Side-chain replacements in a minibinder against an intradiol dioxygenase domain

A protein surface of strands and loops poses a mixed chemical problem: a partner must cover nonpolar side chains while supplying hydrogen bonds to the polar groups it takes away from water. Here the surface belongs to an intradiol ring-cleavage dioxygenase domain-containing protein from Actinomycetes, and the partner is a 79-residue minibinder. All structures and outcomes below come from computation, not measurement.

Target sequence: MATASTVTIRLKVYDLEGDDVTALAGAAVYLWHCDREGRYSMYDEEVADENYLRGVQETDASGRVEFTSIFPACYDGRWPHMHFEVYESLESATSYTNKLRTSQLALPEDVCADVYATDGYEASVDNLAGVSLDSDNVFSDGHSLQLATVTGSVDDGYTISLNIPV

Starting binder: MEIEGDRVIVRFKYEGEEYYAIVDMKTKRIVEYSEGMEKFMLVFFDKNGKRLGAATKNSSIFEKDVKASDIVEVKVHKI

This is the structural model for those sequences.
Amino acid sequence: MATASTVTIRLKVYDLEGDDVTALAGAAVYLWHCDREGRYSMYDEEVADENYLRGVQETDASGRVEFTSIFPACYDGRWPHMHFEVYESLESATSYTNKLRTSQLALPEDVCADVYATDGYEASVDNLAGVSLDSDNVFSDGHSLQLATVTGSVDDGYTISLNIPV
Amino acid sequence: MEIEGDRVIVRFKYEGEEYYAIVDMKTKRIVEYSEGMEKFMLVFFDKNGKRLGAATKNSSIFEKDVKASDIVEVKVHKI
Repeated sequence: MATASTVTIRLKVYDLEGDDVTALAGAAVYLWHCDREGRYSMYDEEVADENYLRGVQETDASGRVEFTSIFPACYDGRWPHMHFEVYESLESATSYTNKLRTSQLALPEDVCADVYATDGYEASVDNLAGVSLDSDNVFSDGHSLQLATVTGSVDDGYTISLNIPV
Repeated sequence: MEIEGDRVIVRFKYEGEEYYAIVDMKTKRIVEYSEGMEKFMLVFFDKNGKRLGAATKNSSIFEKDVKASDIVEVKVHKI
């Protein structure tokens, strides 16, 4: 039985280049997010020499990637989210100039409320109360929004899904 | 397609079924839609054929500062 913190993240990348919309096979998707305490590995001082909750995977023939992770905390000042970047290939993911997309996905409020009521997310309850999608600097910018589709439950674990056109 | 203020209304048929989606260009998201819209991606173009953005049920990406009035064509793709 999955815990409330266990999530499956399913992303599907679509190539908009040309006349058709097609699945982008062989692309590299880099995904990262904060831990249950709201810290980012490699960046926050206390965990700056660690690299957890960061992964890169290659999309399959149908343009899909899957990650297994934990539900991110809501840290002060931001709506709950995950970061992602898409590159043309794993080889090209070593250079910023080959990046197709950098963005963030937002997590639905009702799911966040359910997760944050569980042990380990105590600070996220108050932090979530102080933010909204409409006030978040990233998600309120008026030109893109990635509000992930989430299925599952605290008891069963969650699947987080997003379509990513590039 | 039709434009009403900041909203773009897209109606189409696919395999005998009718679908619609309404995109709010202030939020850049599909705010109303018929059942089954998750099967489709909408791609938006200006008067010169330039791609301005794309939307699915759970994601959107547009060029910066795109307004509803900039859009003259929407192509629908099954995904």

At the outset, binder residues 58 to 62 run along the target's backbone, hydrogen bonding to Leu147, Leu145 and His143. Nearby, binder Met41 rests on target Tyr14, Val21 and Pro165. Each variant is compared with the reference, the best design so far, initially the starting binder. Replacements are always in the binder.

1. With Val43Ile, Arg51Leu and Ile61Leu, predicted affinity falls far below that of the reference. No reliable complex emerges, so only the old contacts can be read. Leucine cannot reproduce the side-chain hydrogen bond from Arg51 to the backbone of target Leu16, and its different branching may fit target Arg101 and Pro165 less well than Ile61 does.

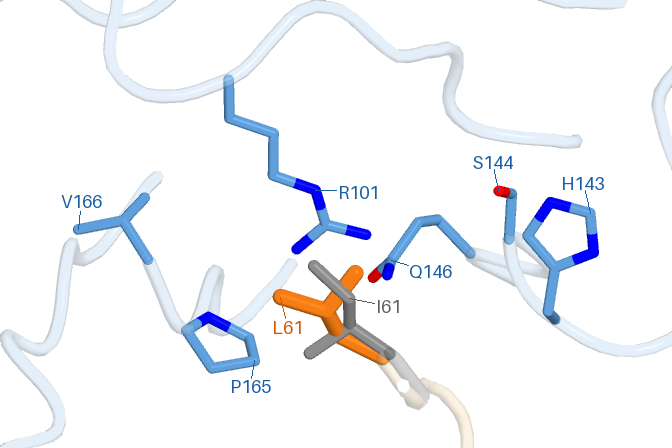
Ile61Leu near target Arg101, Gln146 and Pro165, with the old side chain gray, the new one orange and target residues blue. These views use one predicted model apiece and draw its polar contacts as dashes; a bond that most other predictions lack is treated as absent in the text.

2. Should Lys28Arg, Thr56Gln and Asn58Thr be adopted, the target is expected to be held far more weakly. The binder's placement becomes uncertain. In the reference, Asn58 hydrogen bonds to target Thr149 and the backbones of Leu147, Ser161 and Asn163, a network that the shorter threonine may not span. Lys28, which bonds to the backbone of target Gly142, is another possible source of the loss.

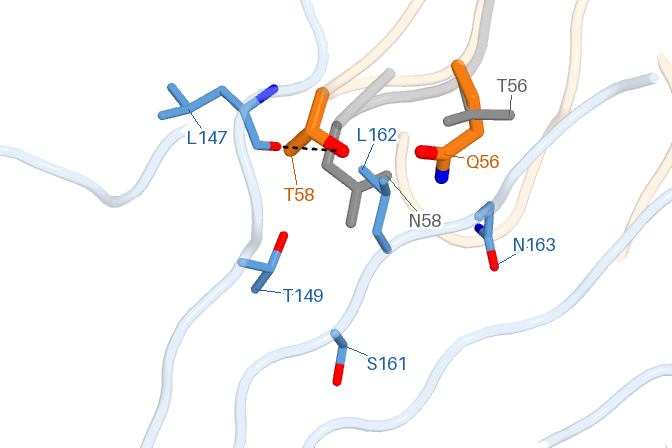
Asn58Thr and Thr56Gln beside target Leu147, Thr149 and Asn163.

3. Once Met37Asn, Val43Leu and Lys57His are introduced, the modelled interaction strengthens greatly. Val43 only grazed target Val21, whereas the longer leucine lies against both Val21 and Asp19. His57 hydrogen bonds to target Thr149, where lysine had no lasting contact. Position 37 stays off the interface. Elsewhere, binder Phe45 reaches target Asp19 and binder Thr56 bonds to Asn163. Both better packing and new polar contacts plausibly contribute, and this variant becomes the reference.

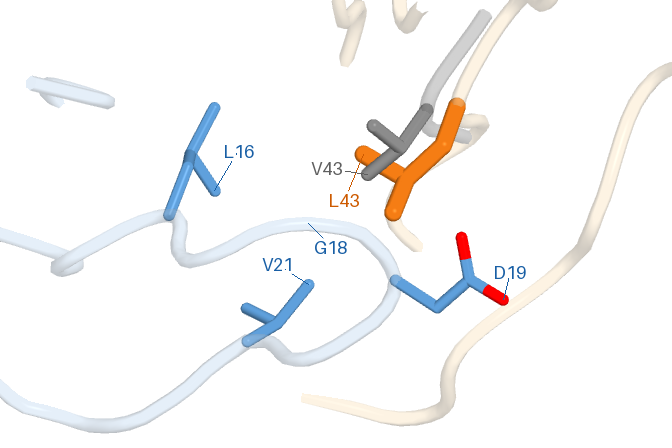
Val43Leu beside target Leu16, Asp19 and Val21.

4. For Arg29His, Ala54Glu and Thr56Val, the predicted change in binding is a large decrease. His29 bonds to the backbone of target Phe139 but gives up arginine's salt bridge with Asp134. Valine lacks the hydroxyl with which Thr56 bonded to target Asn163, and Glu54 puts a charge against the target's nonpolar Leu16 and Pro165. Binder Asn58 also loses part of its network.

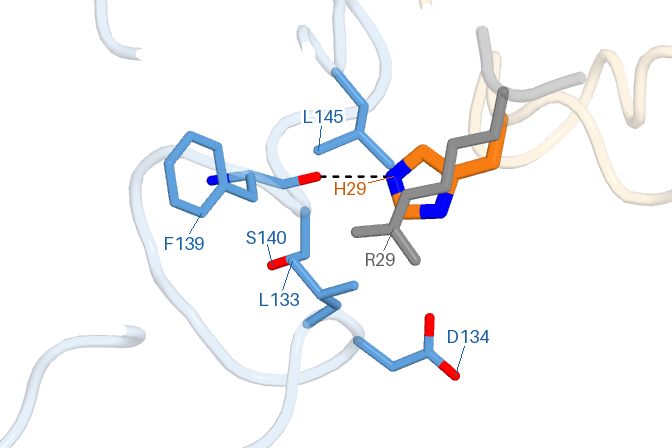
Arg29His near target Asp134, Phe139 and Leu145.

5. The computation for Lys26Glu, Asn58Thr and Glu63Ile gives much weaker binding. Thr58 keeps the backbone bonds to target Leu147 and Asn163 but loses the hydrogen bonds to Thr149 and Ser161, and binder Thr56 loses its bond to Asn163. Positions 26 and 63 remain at the fringe, which makes removal of the asparagine amide the likeliest cause.

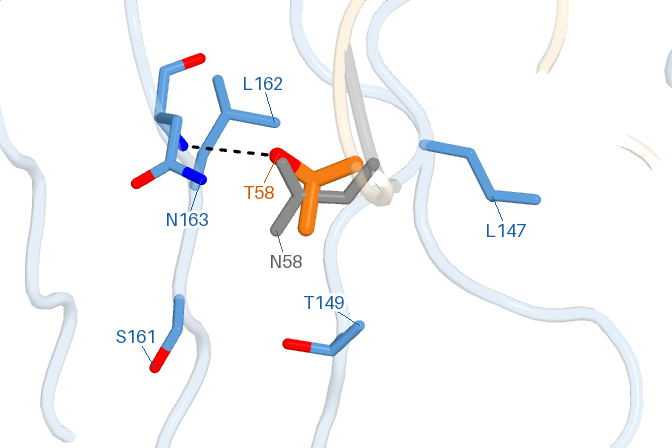
Asn58Thr among target Leu147, Thr149, Ser161 and Asn163.

6. Predicted affinity is greatly diminished by Arg29Leu, Asn58Tyr and Ile61His. The model finds no dependable arrangement of the pair. Leucine cannot form a salt bridge with target Asp134, tyrosine is probably too bulky for the niche of Asn58, and histidine brings polarity to the contact with target Pro165. Any of these could be responsible.

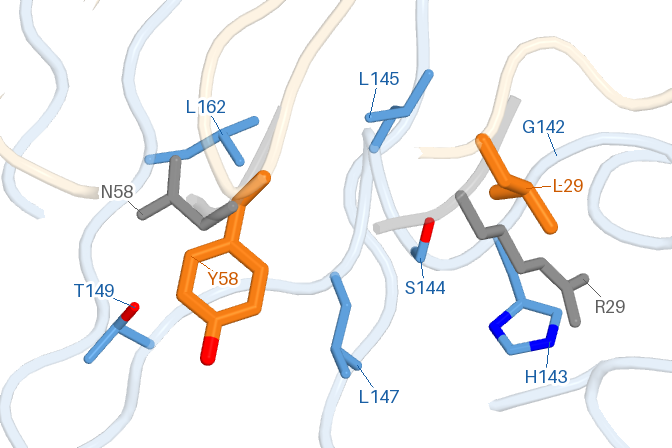
Asn58Tyr and Arg29Leu with target Leu145, Leu147, Thr149 and Leu162.

7. If Lys26Tyr, Met41Leu and His57Leu are adopted, the predicted hold on the target is much looser. Met41 spanned target Tyr14, Val21 and Pro165, but leucine touches only Val21, presumably for want of methionine's reach and flexibility. Leu57 cannot hydrogen bond to target Thr149, and Tyr26 adds no substantial contact. Small gains elsewhere do not compensate.

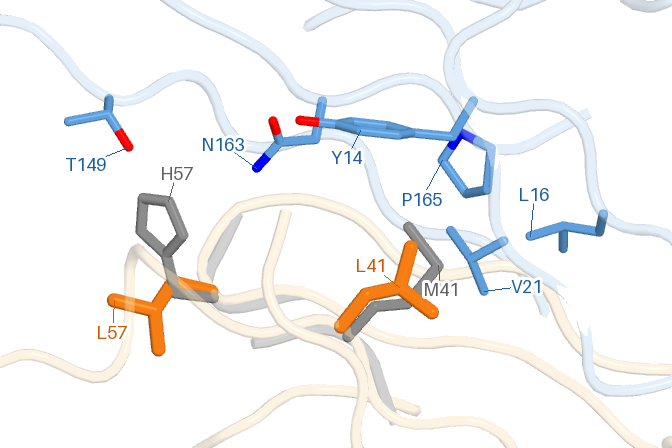
Met41Leu and His57Leu with target Tyr14, Val21, Thr149 and Pro165.

8. When Arg51Pro, Ala54Ser and Glu63Asp are introduced, the modelled interaction weakens sharply. The complex is too uncertain to inspect. Ala54 and Glu63 had only marginal contacts, while Arg51 lay against target Leu16 and bonded to the backbone of Gly18. Proline cannot donate that bond and may also distort the binder's loop.

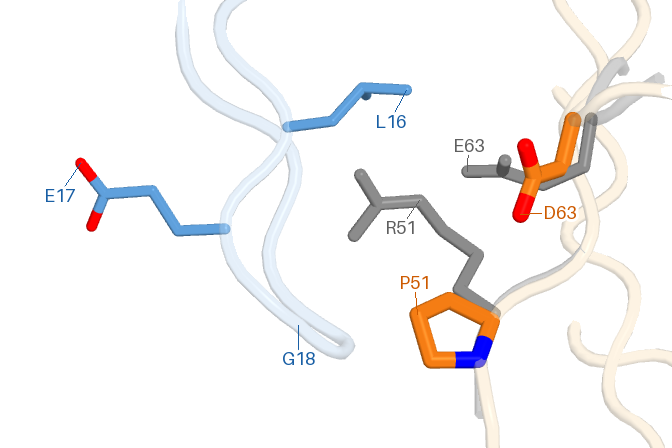
Arg51Pro and Glu63Asp, laid onto the earlier design's pose, with target Leu16, Glu17 and Gly18.

9. Leu43Val, Arg51Tyr and Ala54Gly bring a large decrease in predicted binding. Again no trustworthy placement is found. Returning to valine probably withdraws the packing on target Asp19 and Val21, tyrosine lacks the charge and flexibility of Arg51, and glycine may loosen the binder strand that carries it.

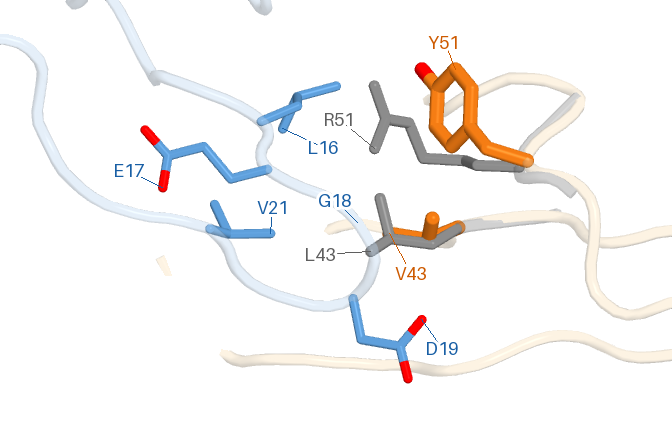
Arg51Tyr and Leu43Val, laid onto the earlier design's pose, near target Leu16, Asp19 and Val21.

10. Far weaker binding is computed for Lys28Arg, Ser59Val and Glu63Lys. The new contacts cannot be established. Ser59 lay against target Leu162 and bonded to the backbone of Asn163, a polar role for which valine has no hydroxyl. Lys28Arg also appeared in variant 2, so conserving the charge may not be enough beside target Gly142, although this replacement is never tested alone.

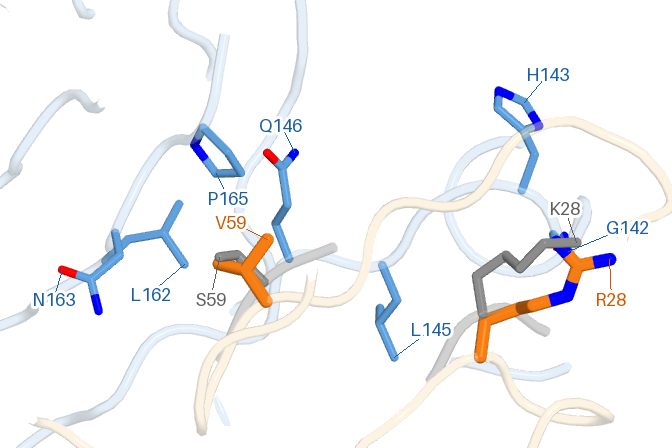
Ser59Val and Lys28Arg with target Gly142, His143, Leu162 and Asn163.

11. With Arg51Lys, His57Leu and His77Phe, predicted affinity drops well below that of the reference. Lys51 bonds to the backbones of target Leu16 and Gly18, much as arginine can. Phe77 trades a bond to the backbone of target Asp19 for packing on Asp20, while still covering Val21. Binder Leu43 and Lys75 lose packing on Asp19. Leu57 forfeits the bond to target Thr149, as in variant 7, making it a leading suspect.

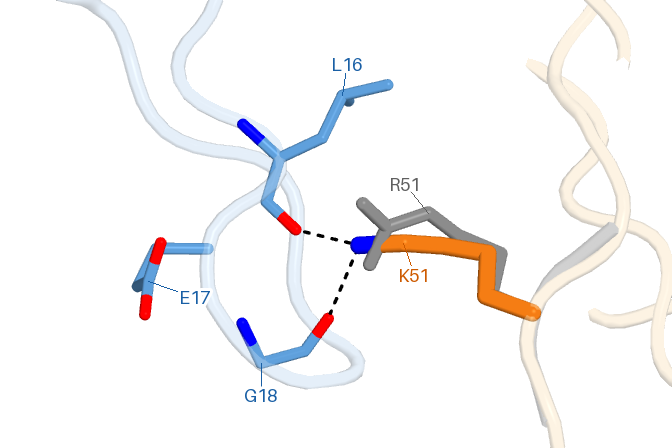
Arg51Lys beside target Leu16, Glu17 and Gly18.

12. Should Thr27Lys, Asp65Asn and His77Phe be adopted, the target is predicted to be held more tightly. Phe77 again covers target Asp20 and Val21, where a nonpolar ring may suit the surface better than histidine. Lys27 just brushes target Gly142 and Leu145, and position 65 remains out of contact. The salt bridge to target Asp19 passes from binder Lys75 to Arg51. The gain cannot be assigned to one replacement, but it suggests that Phe77 alone did not cause the loss in variant 11. This variant becomes the reference.

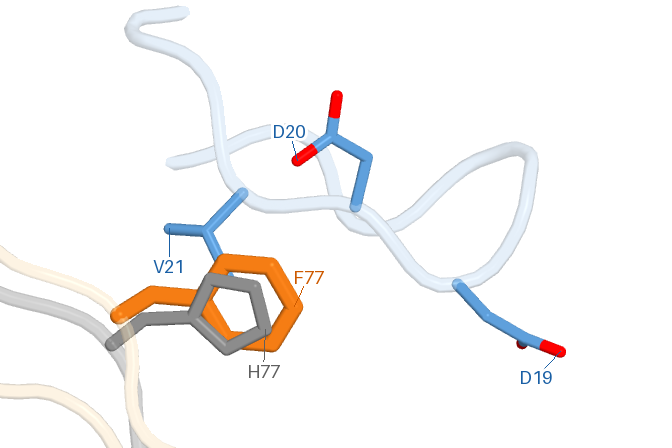
His77Phe beside target Asp19, Asp20 and Val21.

13. Once Glu17Lys, Lys39Asp and Ala55Val are introduced, the modelled interaction persists essentially unaltered. None of these positions has a lasting target contact before or after, which probably explains why two charge reversals matter so little. The reference is kept.

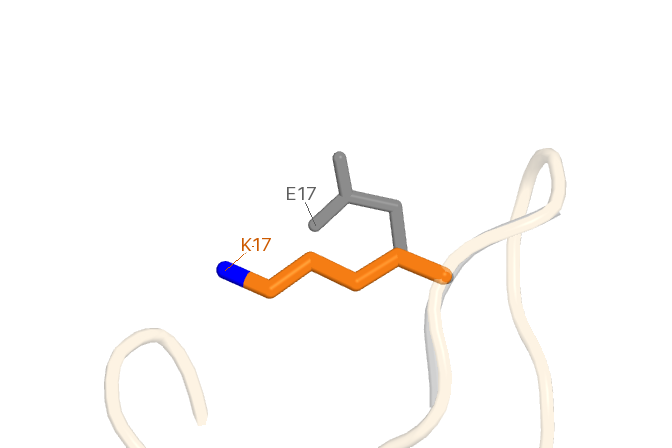
Glu17Lys, with no target residue close enough to be drawn.

14. For Arg51Lys, His57Tyr and Ser60Val, the predicted change in binding is negligible. Lys51 preserves the bond to the backbone of target Leu16 and the salt bridge with Asp19. Tyr57 packs on target Thr149 instead of hydrogen bonding, so a ring that maintains contact may suffice where leucine made none. Position 60 still bonds through its backbone, now to target Leu145 rather than Arg101 and Gln146. The reference stands.

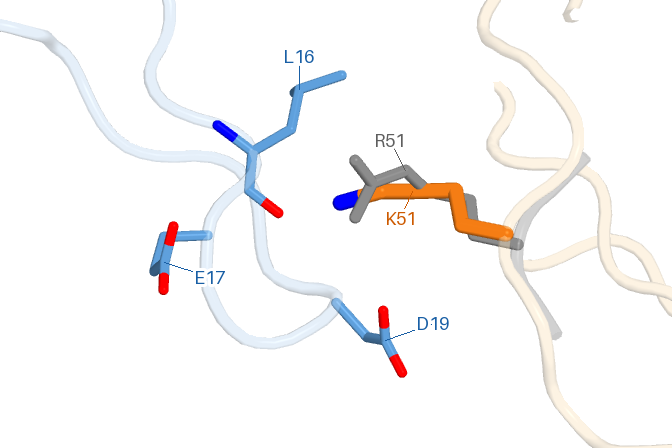
Arg51Lys beside target Leu16, Glu17 and Asp19.

15. The computation for Met41Lys, Ser60Gly and Ile61Asn gives much weaker binding. No credible complex is obtained. Lysine would carry a charge into the target's Tyr14, Val21 and Pro165 patch, asparagine would remove the nonpolar contact of Ile61 with target Pro165, and glycine may make the binder's strand too flexible.

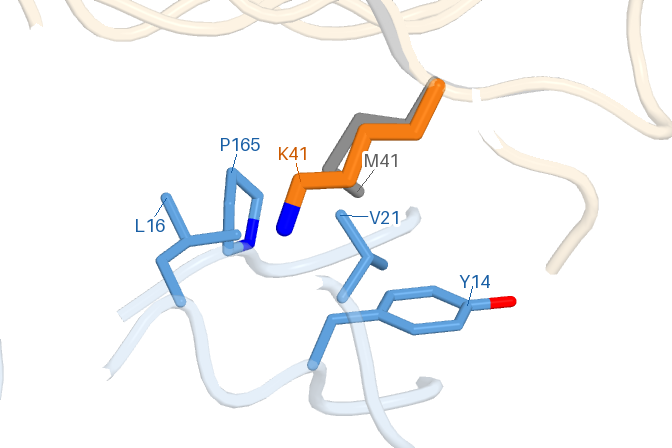
Met41Lys, laid onto the earlier design's pose, near target Tyr14, Val21 and Pro165.

The best design overall is variant 12, which carries Met37Asn, Val43Leu and Lys57His together with Thr27Lys, Asp65Asn and His77Phe. Its interface is modelled with confidence, and its predicted binding is far stronger than that of the starting binder.

Final binder: MEIEGDRVIVRFKYEGEEYYAIVDMKKKRIVEYSEGNEKFMLLFFDKNGKRLGAATHNSSIFEKNVKASDIVEVKVFKI

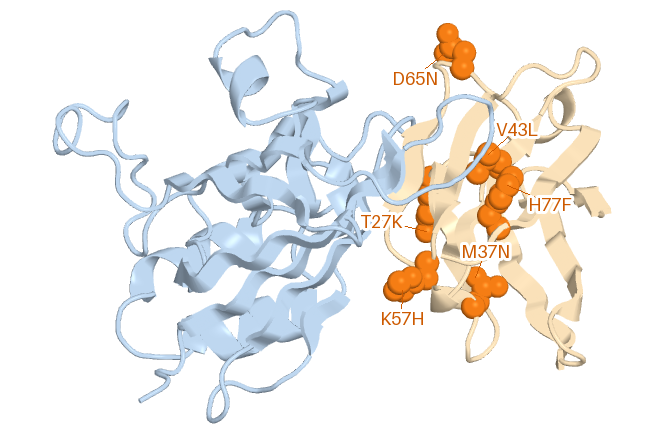
The final complex, with the target pale blue, the binder pale orange and side chains that differ from the start as orange spheres.

Because replacements come in groups, preferences at single positions are inferences. Along the target's backbone, the predictions favor Asn58 in the binder, flanked by the small hydroxyl side chains of Thr56 and Ser59, with histidine or tyrosine at 57 against target Thr149. Position 60 works through its backbone and accepts serine or valine. Over target Tyr14, Val21 and Pro165, they favor nonpolar cover from binder Met41, Leu43, Ile61 and Phe77. Binder position 51 calls for arginine or lysine, long and positive, to reach target Leu16 and Asp19, while Lys28 and Arg29 are best retained beside target Gly142 and Leu145. The predictions disfavor replacing Asn58, putting leucine at 57, shortening the side chains at 41 or 43, and bringing charged or polar groups onto the target's nonpolar patch.